The target was an orphan protein from Pseudoalteromonas: MKLLFYVVIFAVAAFSVNKYYLSGKIDSEALTVADVIASYPVNIFDFKQTMADYAHHLCYKNEDVLSSQNISARECVNNHDDRKSDCESRIFRLAPLNLKTKEEVIDYSKQYTQCTLPYKYIMG

The starting antibody Fv, with heavy (HC) and light (LC) chains each numbered sequentially, was: VH: EVQLVQSGAEVKKPGESLKISCKGSGYTFTSRSIGWVRQMPGKGLEWMGIISPKDSRIRYSPSFQGQVTISADKSITTAYLQWSSLKASDTAMYYCARVTFLGILEYWGQGTLVTVSS VL: DIVMTQTPLSSPVTLGQPASISCRSSQSVQDILGLNLLSWLQQRPGQPPRLLIYDADTRFSGVPDRFSGSGAGTDFTLKISRVEAEDVGVYYCMQNLKSPYTFGGGTKVEIK

The predicted pose of the binder on its target:
Amino acid sequence: MKLLFYVVIFAVAAFSVNKYYLSGKIDSEALTVADVIASYPVNIFDFKQTMADYAHHLCYKNEDVLSSQNISARECVNNHDDRKSDCESRIFRLAPLNLKTKEEVIDYSKQYTQCTLPYKYIMG
Amino acid sequence: EVQLVQSGAEVKKPGESLKISCKGSGYTFTSRSIGWVRQMPGKGLEWMGIISPKDSRIRYSPSFQGQVTISADKSITTAYLQWSSLKASDTAMYYCARVTFLGILEYWGQGTLVTVSS
Amino acid sequence: DIVMTQTPLSSPVTLGQPASISCRSSQSVQDILGLNLLSWLQQRPGQPPRLLIYDADTRFSGVPDRFSGSGAGTDFTLKISRVEAEDVGVYYCMQNLKSPYTFGGGTKVEIK
């Protein structure tokens, strides 16, 4: 009983440390969205964070288009943040831990932006 | 309002060290990166590098790798550009700028003129 | 490195008339999601650079609507619909797709 408990704690700690180092290394080399999504393989946790930043950028970039639909850039950001959890659950439920190809990154990125930013003409 | 305020002009001799500063205000300093840009007298703009103040990750332009040190102190919302040994060719205006996650230089400091002469 | 080439080097313009500045990149500045990561900066005499346009065509906050950007891939244009005295200065394009980020050589706009 106690031995199994210690093995489980050690395994959880080792997994957490390994995940932290992998995330740190990826972050230390990639400072911008373009760097992250072009640095294959792309870790799914880094990808999710990067896509949130990209979506916020699109809200402000498309402020005039959104205004014609009675949506401010700030509302676009708030609505993205409200949808984020549900969209991620649907899109990434069966996603691999690492996106290995440009085609995978494009596909998941389009799904993310379509789900979190369901507005006309956002991507031009 | 977002502001980047740089340290004042410097007159130096070759071989001297120098550290110039860029203080950010009006935003969460760790939410954006800081970039450095050189403008040699009468010349265009040159990207020197970028730092994330959140975790001190740095990317240098290859032309400046090993020539300068970029750093930040998030506790006083300040980024730095530093030389260990100035050369006459380092005479230039140096700008800091706030950089988005997409690499856009949104807001610029007023510049720091560095003059290096015998 | 992505080389950015601006033309013309100098653009003398009569007040109230349009100006057009070209920027060409040695390779595409379009990201994999379709954004053209190209900025236009203005540097008035004795002042720091100021962001005018980002993503090739999007005006930054507070920039007058007489400034417009267009283009895609490798060929970009900044237009000033009616030049005012305050528009005198040097204009730079910049790509932010691939490190090192690189600038065009600049275009001087002046009143003739």

All structures and binding changes described here were computed, and none was checked by experiment.

With LC L33A, binding was predicted to be far poorer than for the starting design. In CDR-L1, LC Leu33 had nestled among target Ile37, Met51, Tyr54 and Ser109. Alanine's single methyl probably could not fill this largely hydrophobic patch, though the candidate yielded no reliable bound structure to inspect.

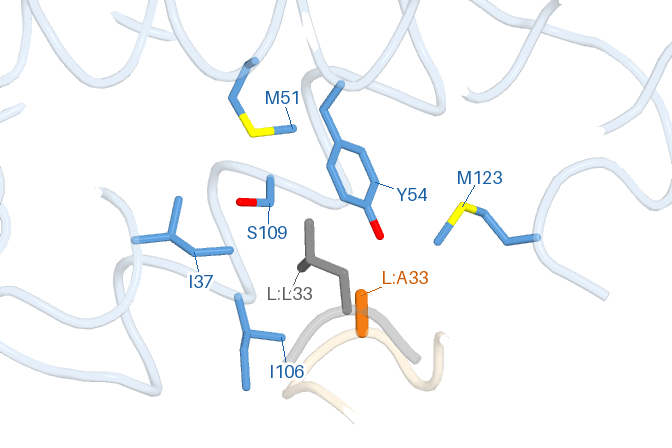
LC L33A is overlaid on the earlier pose near target Ile37, Met51 and Tyr54, with the old side chain gray, the new one orange and target residues blue. Dashes in these pictures mark polar contacts in a single prediction; the description keeps to bonds found in a majority of the models.

Following LC L33Y, the modelled complex showed severely impaired binding. Leucine's contacts around target Ile37 and Met51 gave way to an uncertain placement of the whole antibody. Since both shrinking and enlarging the residue hurt, the patch seemed to require a particular shape.

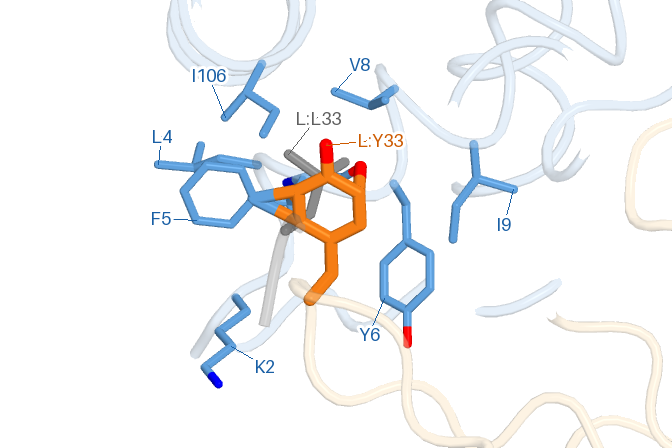
LC L33Y is shown with target Lys2, Leu4, Phe5, Tyr6 and Ile106.

LC T58L was worth a look because it sharply weakened predicted binding. LC Thr58, in CDR-L2, had hydrogen-bonded to target Lys61. No dependable pose emerged, but leucine has no hydroxyl to make that bond and would be a poor neighbour for a charged amine.

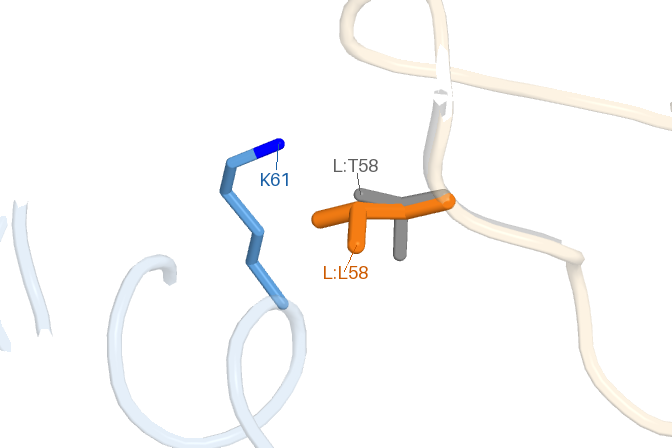
LC T58L is overlaid on the earlier pose beside target Lys61.

The computed effect of HC R57L with LC L33Y was strongly unfavorable. HC Arg57, in CDR-H2, had rested against target Leu31, but the new contacts could not be assigned with confidence. LC L33Y had been very damaging alone, so this candidate said little about the HC edit.

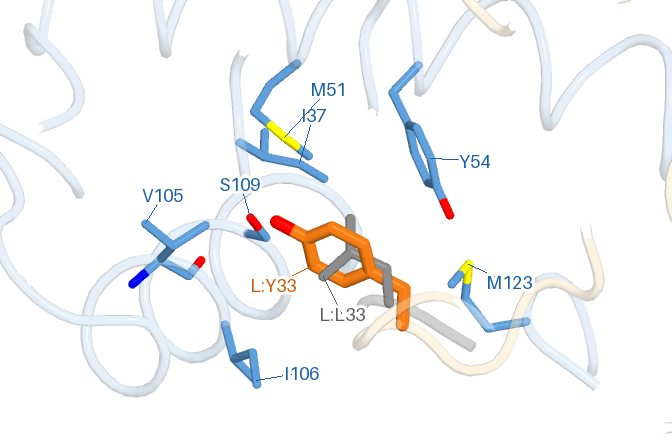
LC L33Y is overlaid on the earlier pose among target Ile37, Met51, Tyr54 and Ser109.

After LC L33V and LC Y101R, the modelled interface was plausibly less stable. Of leucine's partners, the shorter valine kept only target Tyr54. In CDR-L3, LC Arg101 leaned on target Thr32, which the tyrosine had only grazed. Lost hydrophobic packing may have outweighed that gain, although neither edit was tested alone.

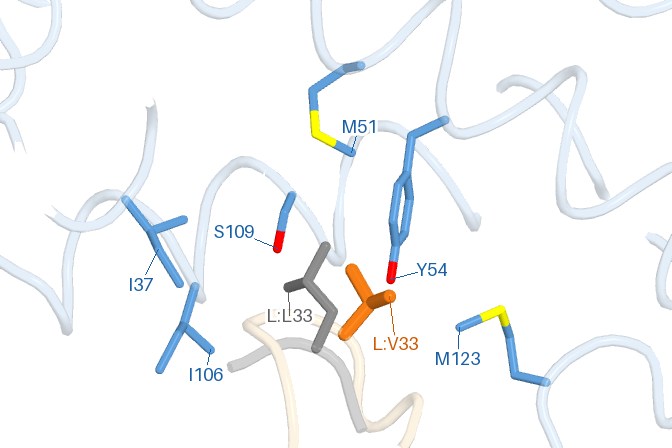
LC L33V is shown with target Ile37, Met51, Tyr54 and Ser109.

With LC D31Y, binding was expected to be poorer. LC Asp31, in CDR-L1, had hydrogen-bonded to target Tyr54, whereas the new ring lay against target Val33, Ile37 and Tyr54. Next door, LC Ile32 lost target Ile37, Lys102 and Val105. The ring apparently gained its packing at the expense of both a polar bond and its neighbour's fit.

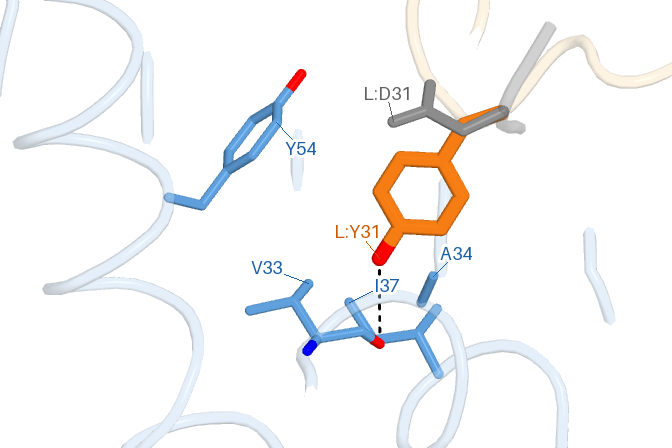
LC D31Y is shown with target Val33, Ala34, Ile37 and Tyr54.

Following HC I50K and LC Y54Q, the complex showed impaired predicted binding. HC Ile50, in CDR-H2, had only brushed target Leu31. Lysine formed a salt bridge with target Asp35, already a partner of HC Arg59, which lost its hydrogen bond to the target Glu29 backbone. Framework LC Tyr54 had lain against target His57 and Lys61, while glutamine scarcely reached His57. An added salt bridge thus did not guarantee a net gain.

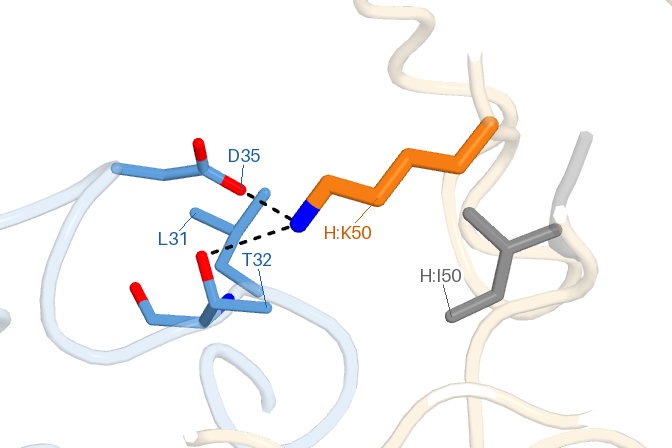
HC I50K is shown with target Leu31, Thr32 and Asp35.

LC Y54L merited attention because it left predicted binding about the same. Leucine gave up the ring's packing and kept only a faint contact with target His57, and the HC Arg59 bond to target Glu29 disappeared again. Both interactions therefore looked dispensable, suggesting that the previous candidate had suffered from what it introduced. The starting design remained the running best.

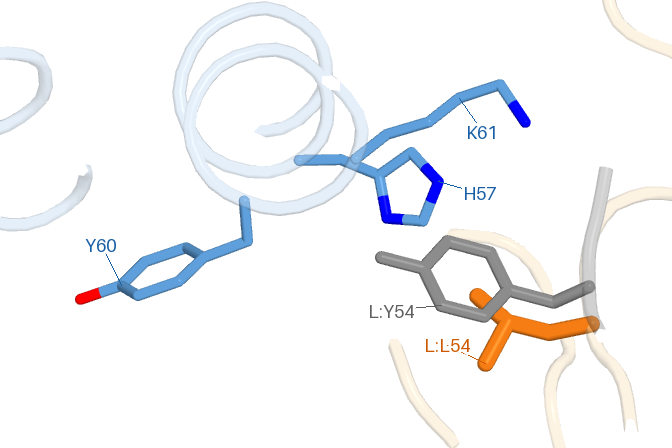
LC Y54L is shown with target His57, Tyr60 and Lys61.

The predicted effect of LC T58Q was highly unfavorable. Glutamine could in principle replace threonine's hydrogen bond to target Lys61, but no trustworthy bound arrangement was found. Taken with the leucine result, this suggested that threonine's compact shape mattered along with its polarity.

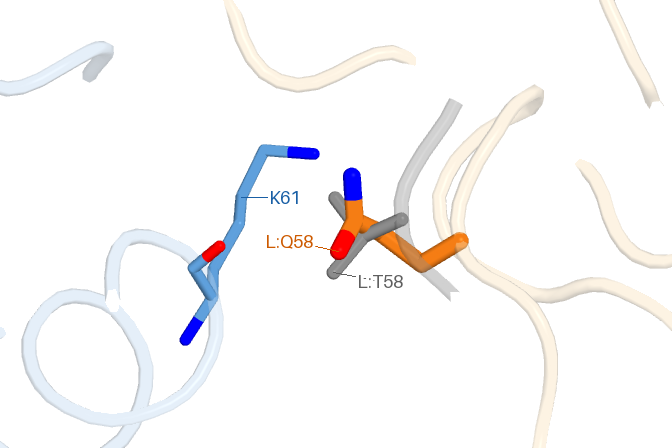
LC T58Q is shown beside target Lys61.

After HC L102M and LC I32M, the interface was predicted to be more stable, and both edits entered the running best. In CDR-H3, HC Met102 kept leucine's partners, target Val33, Tyr54 and His57. LC Met32 retained target Ile37 and Val105 while trading Lys102 and Ile106 for Met51, Tyr54 and Ser109, and LC Leu33 exchanged target Ile37 for Lys110. Flexible, unbranched methionine may have fitted between the target helices more easily, but the gain could not be assigned to either edit.

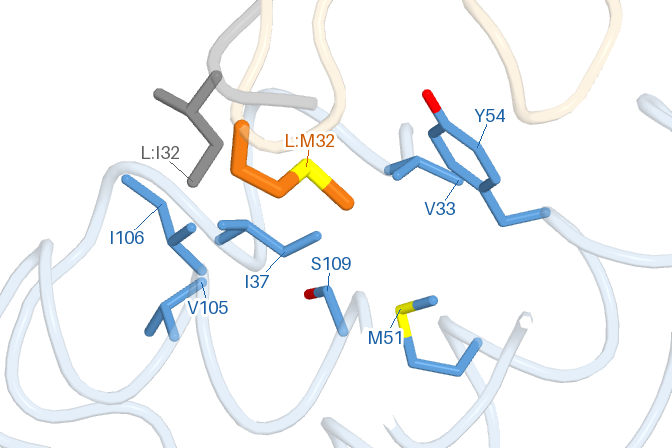
LC I32M is shown with target Ile37, Met51, Tyr54, Val105 and Ser109.

With HC R57W and LC M32T, binding was expected to be far poorer than for the new running best. There, HC Arg57 had touched target Leu31, formed a salt bridge with Glu29 and bonded to the Ala30 backbone. Tryptophan lacks the charge for that acidic loop, and threonine lacks methionine's hydrophobic reach. Either could have been responsible, and the pose was too uncertain to tell.

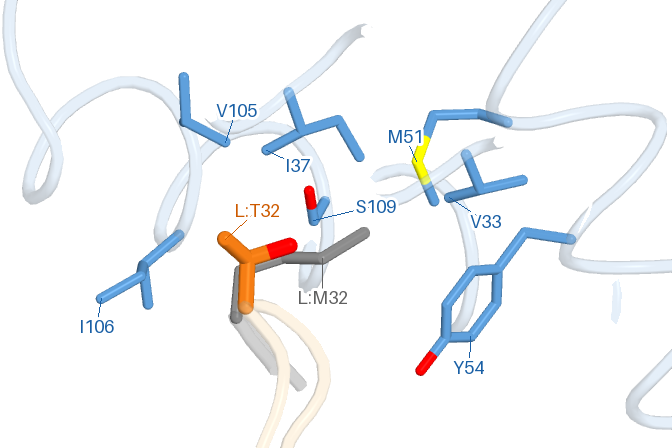
LC M32T is overlaid on the earlier pose among target Ile37, Met51, Tyr54 and Val105.

Following HC I104R and LC N96L, the modelled complex showed weaker binding. In CDR-H3, arginine turned a marginal contact with target His57 into a hydrogen bond. In CDR-L3, leucine stayed at the fringe of target Ala34, as asparagine had. These contacts did not explain the decline.

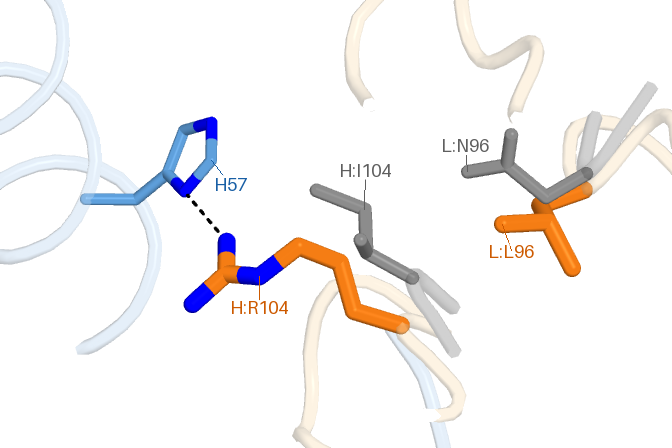
The candidate carrying HC I104R and LC N96L is shown near target His57.

HC F101P was worth a look because it improved predicted binding, and it joined the running best. In CDR-H3, phenylalanine had touched target Leu31, Thr32, Val33, Thr50 and Asp53. Proline kept only the Asp53 packing and the backbone hydrogen bond with Val33, while LC Met32 lost target Val105. With less contact overall, one possible explanation was that proline's ring stiffened the loop in a shape suited to that backbone bond.

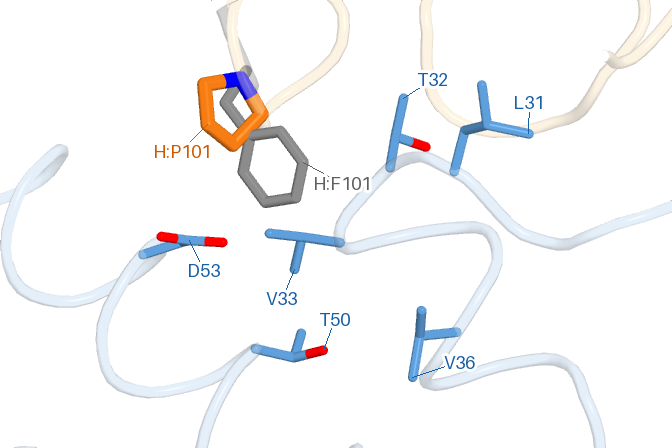
HC F101P is shown with target Leu31, Thr32, Val33, Thr50 and Asp53.

The computed effect of HC R57Y with LC L33F was unfavorable. HC Tyr57 kept target Leu31 but lost Glu29 and the Ala30 backbone bond. LC Phe33 touched target Ile37 in place of Lys110, while LC Asp31 lost target Tyr54 and LC Met32 shifted from target Met51 toward Lys102 and Val105. The ring may have crowded CDR-L1, though the HC losses could also have contributed.

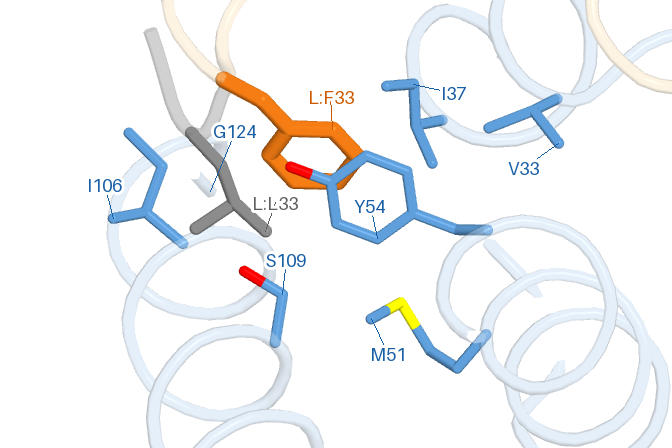
LC L33F is shown with target Ile37, Met51, Tyr54 and Ser109.

After LC L33T and LC T58Q, the modelled interface was much less stable. LC Thr33 hydrogen-bonded to target Tyr54 and the Gly124 backbone but gave up Ser109 and Lys110. LC Gln58 still touched target Lys61 without threonine's hydrogen bond, and LC Asp55 swapped its salt bridge to that lysine for a backbone bond. The earlier result for LC T58Q alone suggested that it could account for much of the damage.

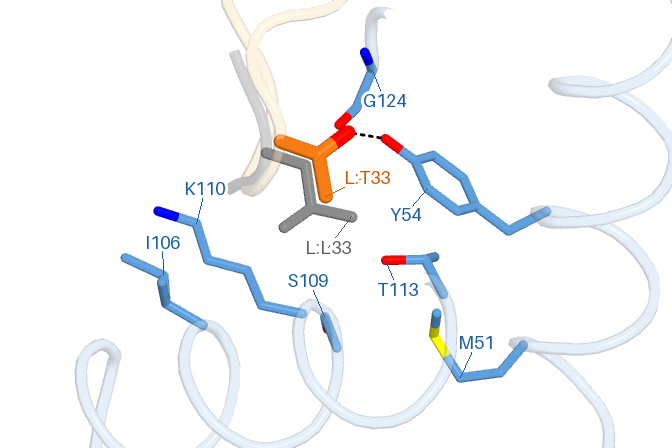
LC L33T is shown with target Tyr54, Ser109, Lys110 and Gly124.

With HC P101I and LC S99Y, binding was predicted to be poorer. HC Ile101 kept proline's contacts and added packing against target Val33, while LC Tyr99, in CDR-L3, hardly engaged target Asp35, much like serine. Elsewhere, LC Met32 lost target Met51 and Tyr54. The result fitted a benefit from proline's rigidity, although the tyrosine's role was not isolated.

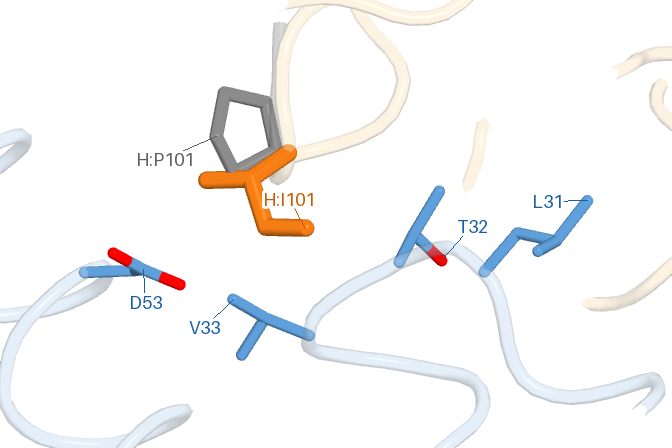
HC P101I is shown with target Leu31, Thr32, Val33 and Asp53.

The overall best design carried HC F101P, HC L102M and LC I32M, and was predicted to bind far better than the start: VH: EVQLVQSGAEVKKPGESLKISCKGSGYTFTSRSIGWVRQMPGKGLEWMGIISPKDSRIRYSPSFQGQVTISADKSITTAYLQWSSLKASDTAMYYCARVTPMGILEYWGQGTLVTVSS VL: DIVMTQTPLSSPVTLGQPASISCRSSQSVQDMLGLNLLSWLQQRPGQPPRLLIYDADTRFSGVPDRFSGSGAGTDFTLKISRVEAEDVGVYYCMQNLKSPYTFGGGTKVEIK

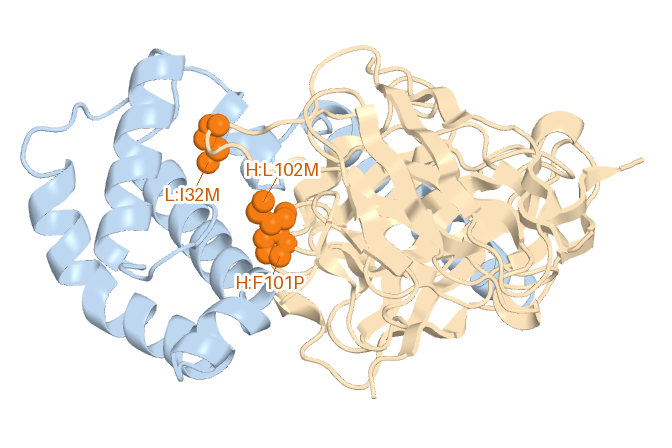
The final complex is shown with the target pale blue, the binder pale orange and the side chains from HC F101P, HC L102M and LC I32M as orange spheres.

The predictions favored medium-sized, nonaromatic hydrophobic side chains against the target's helices. LC Met32, LC Leu33, LC Leu35 and HC Met102 surrounded target Tyr54, with LC Asp31 supplying a hydrogen bond to it, though the two methionines were supported only as a pair. At HC position 101, proline was preferred, holding a backbone bond with target Val33.

Around this core, the predictions favored complementary polar groups: acidic LC Asp55 and Asp57 and compact LC Thr58 at target Lys61, and basic HC Arg57 and Arg59 toward target Glu29 and Asp35. LC position 54 tolerated leucine. The edits to avoid were smaller or aromatic residues at LC position 33, tyrosine at LC position 31 and longer side chains at LC position 58. Replacing HC Arg57 also looked risky, although it was only tried alongside other edits. Throughout, extra contacts alone were a poor guide to better predicted binding.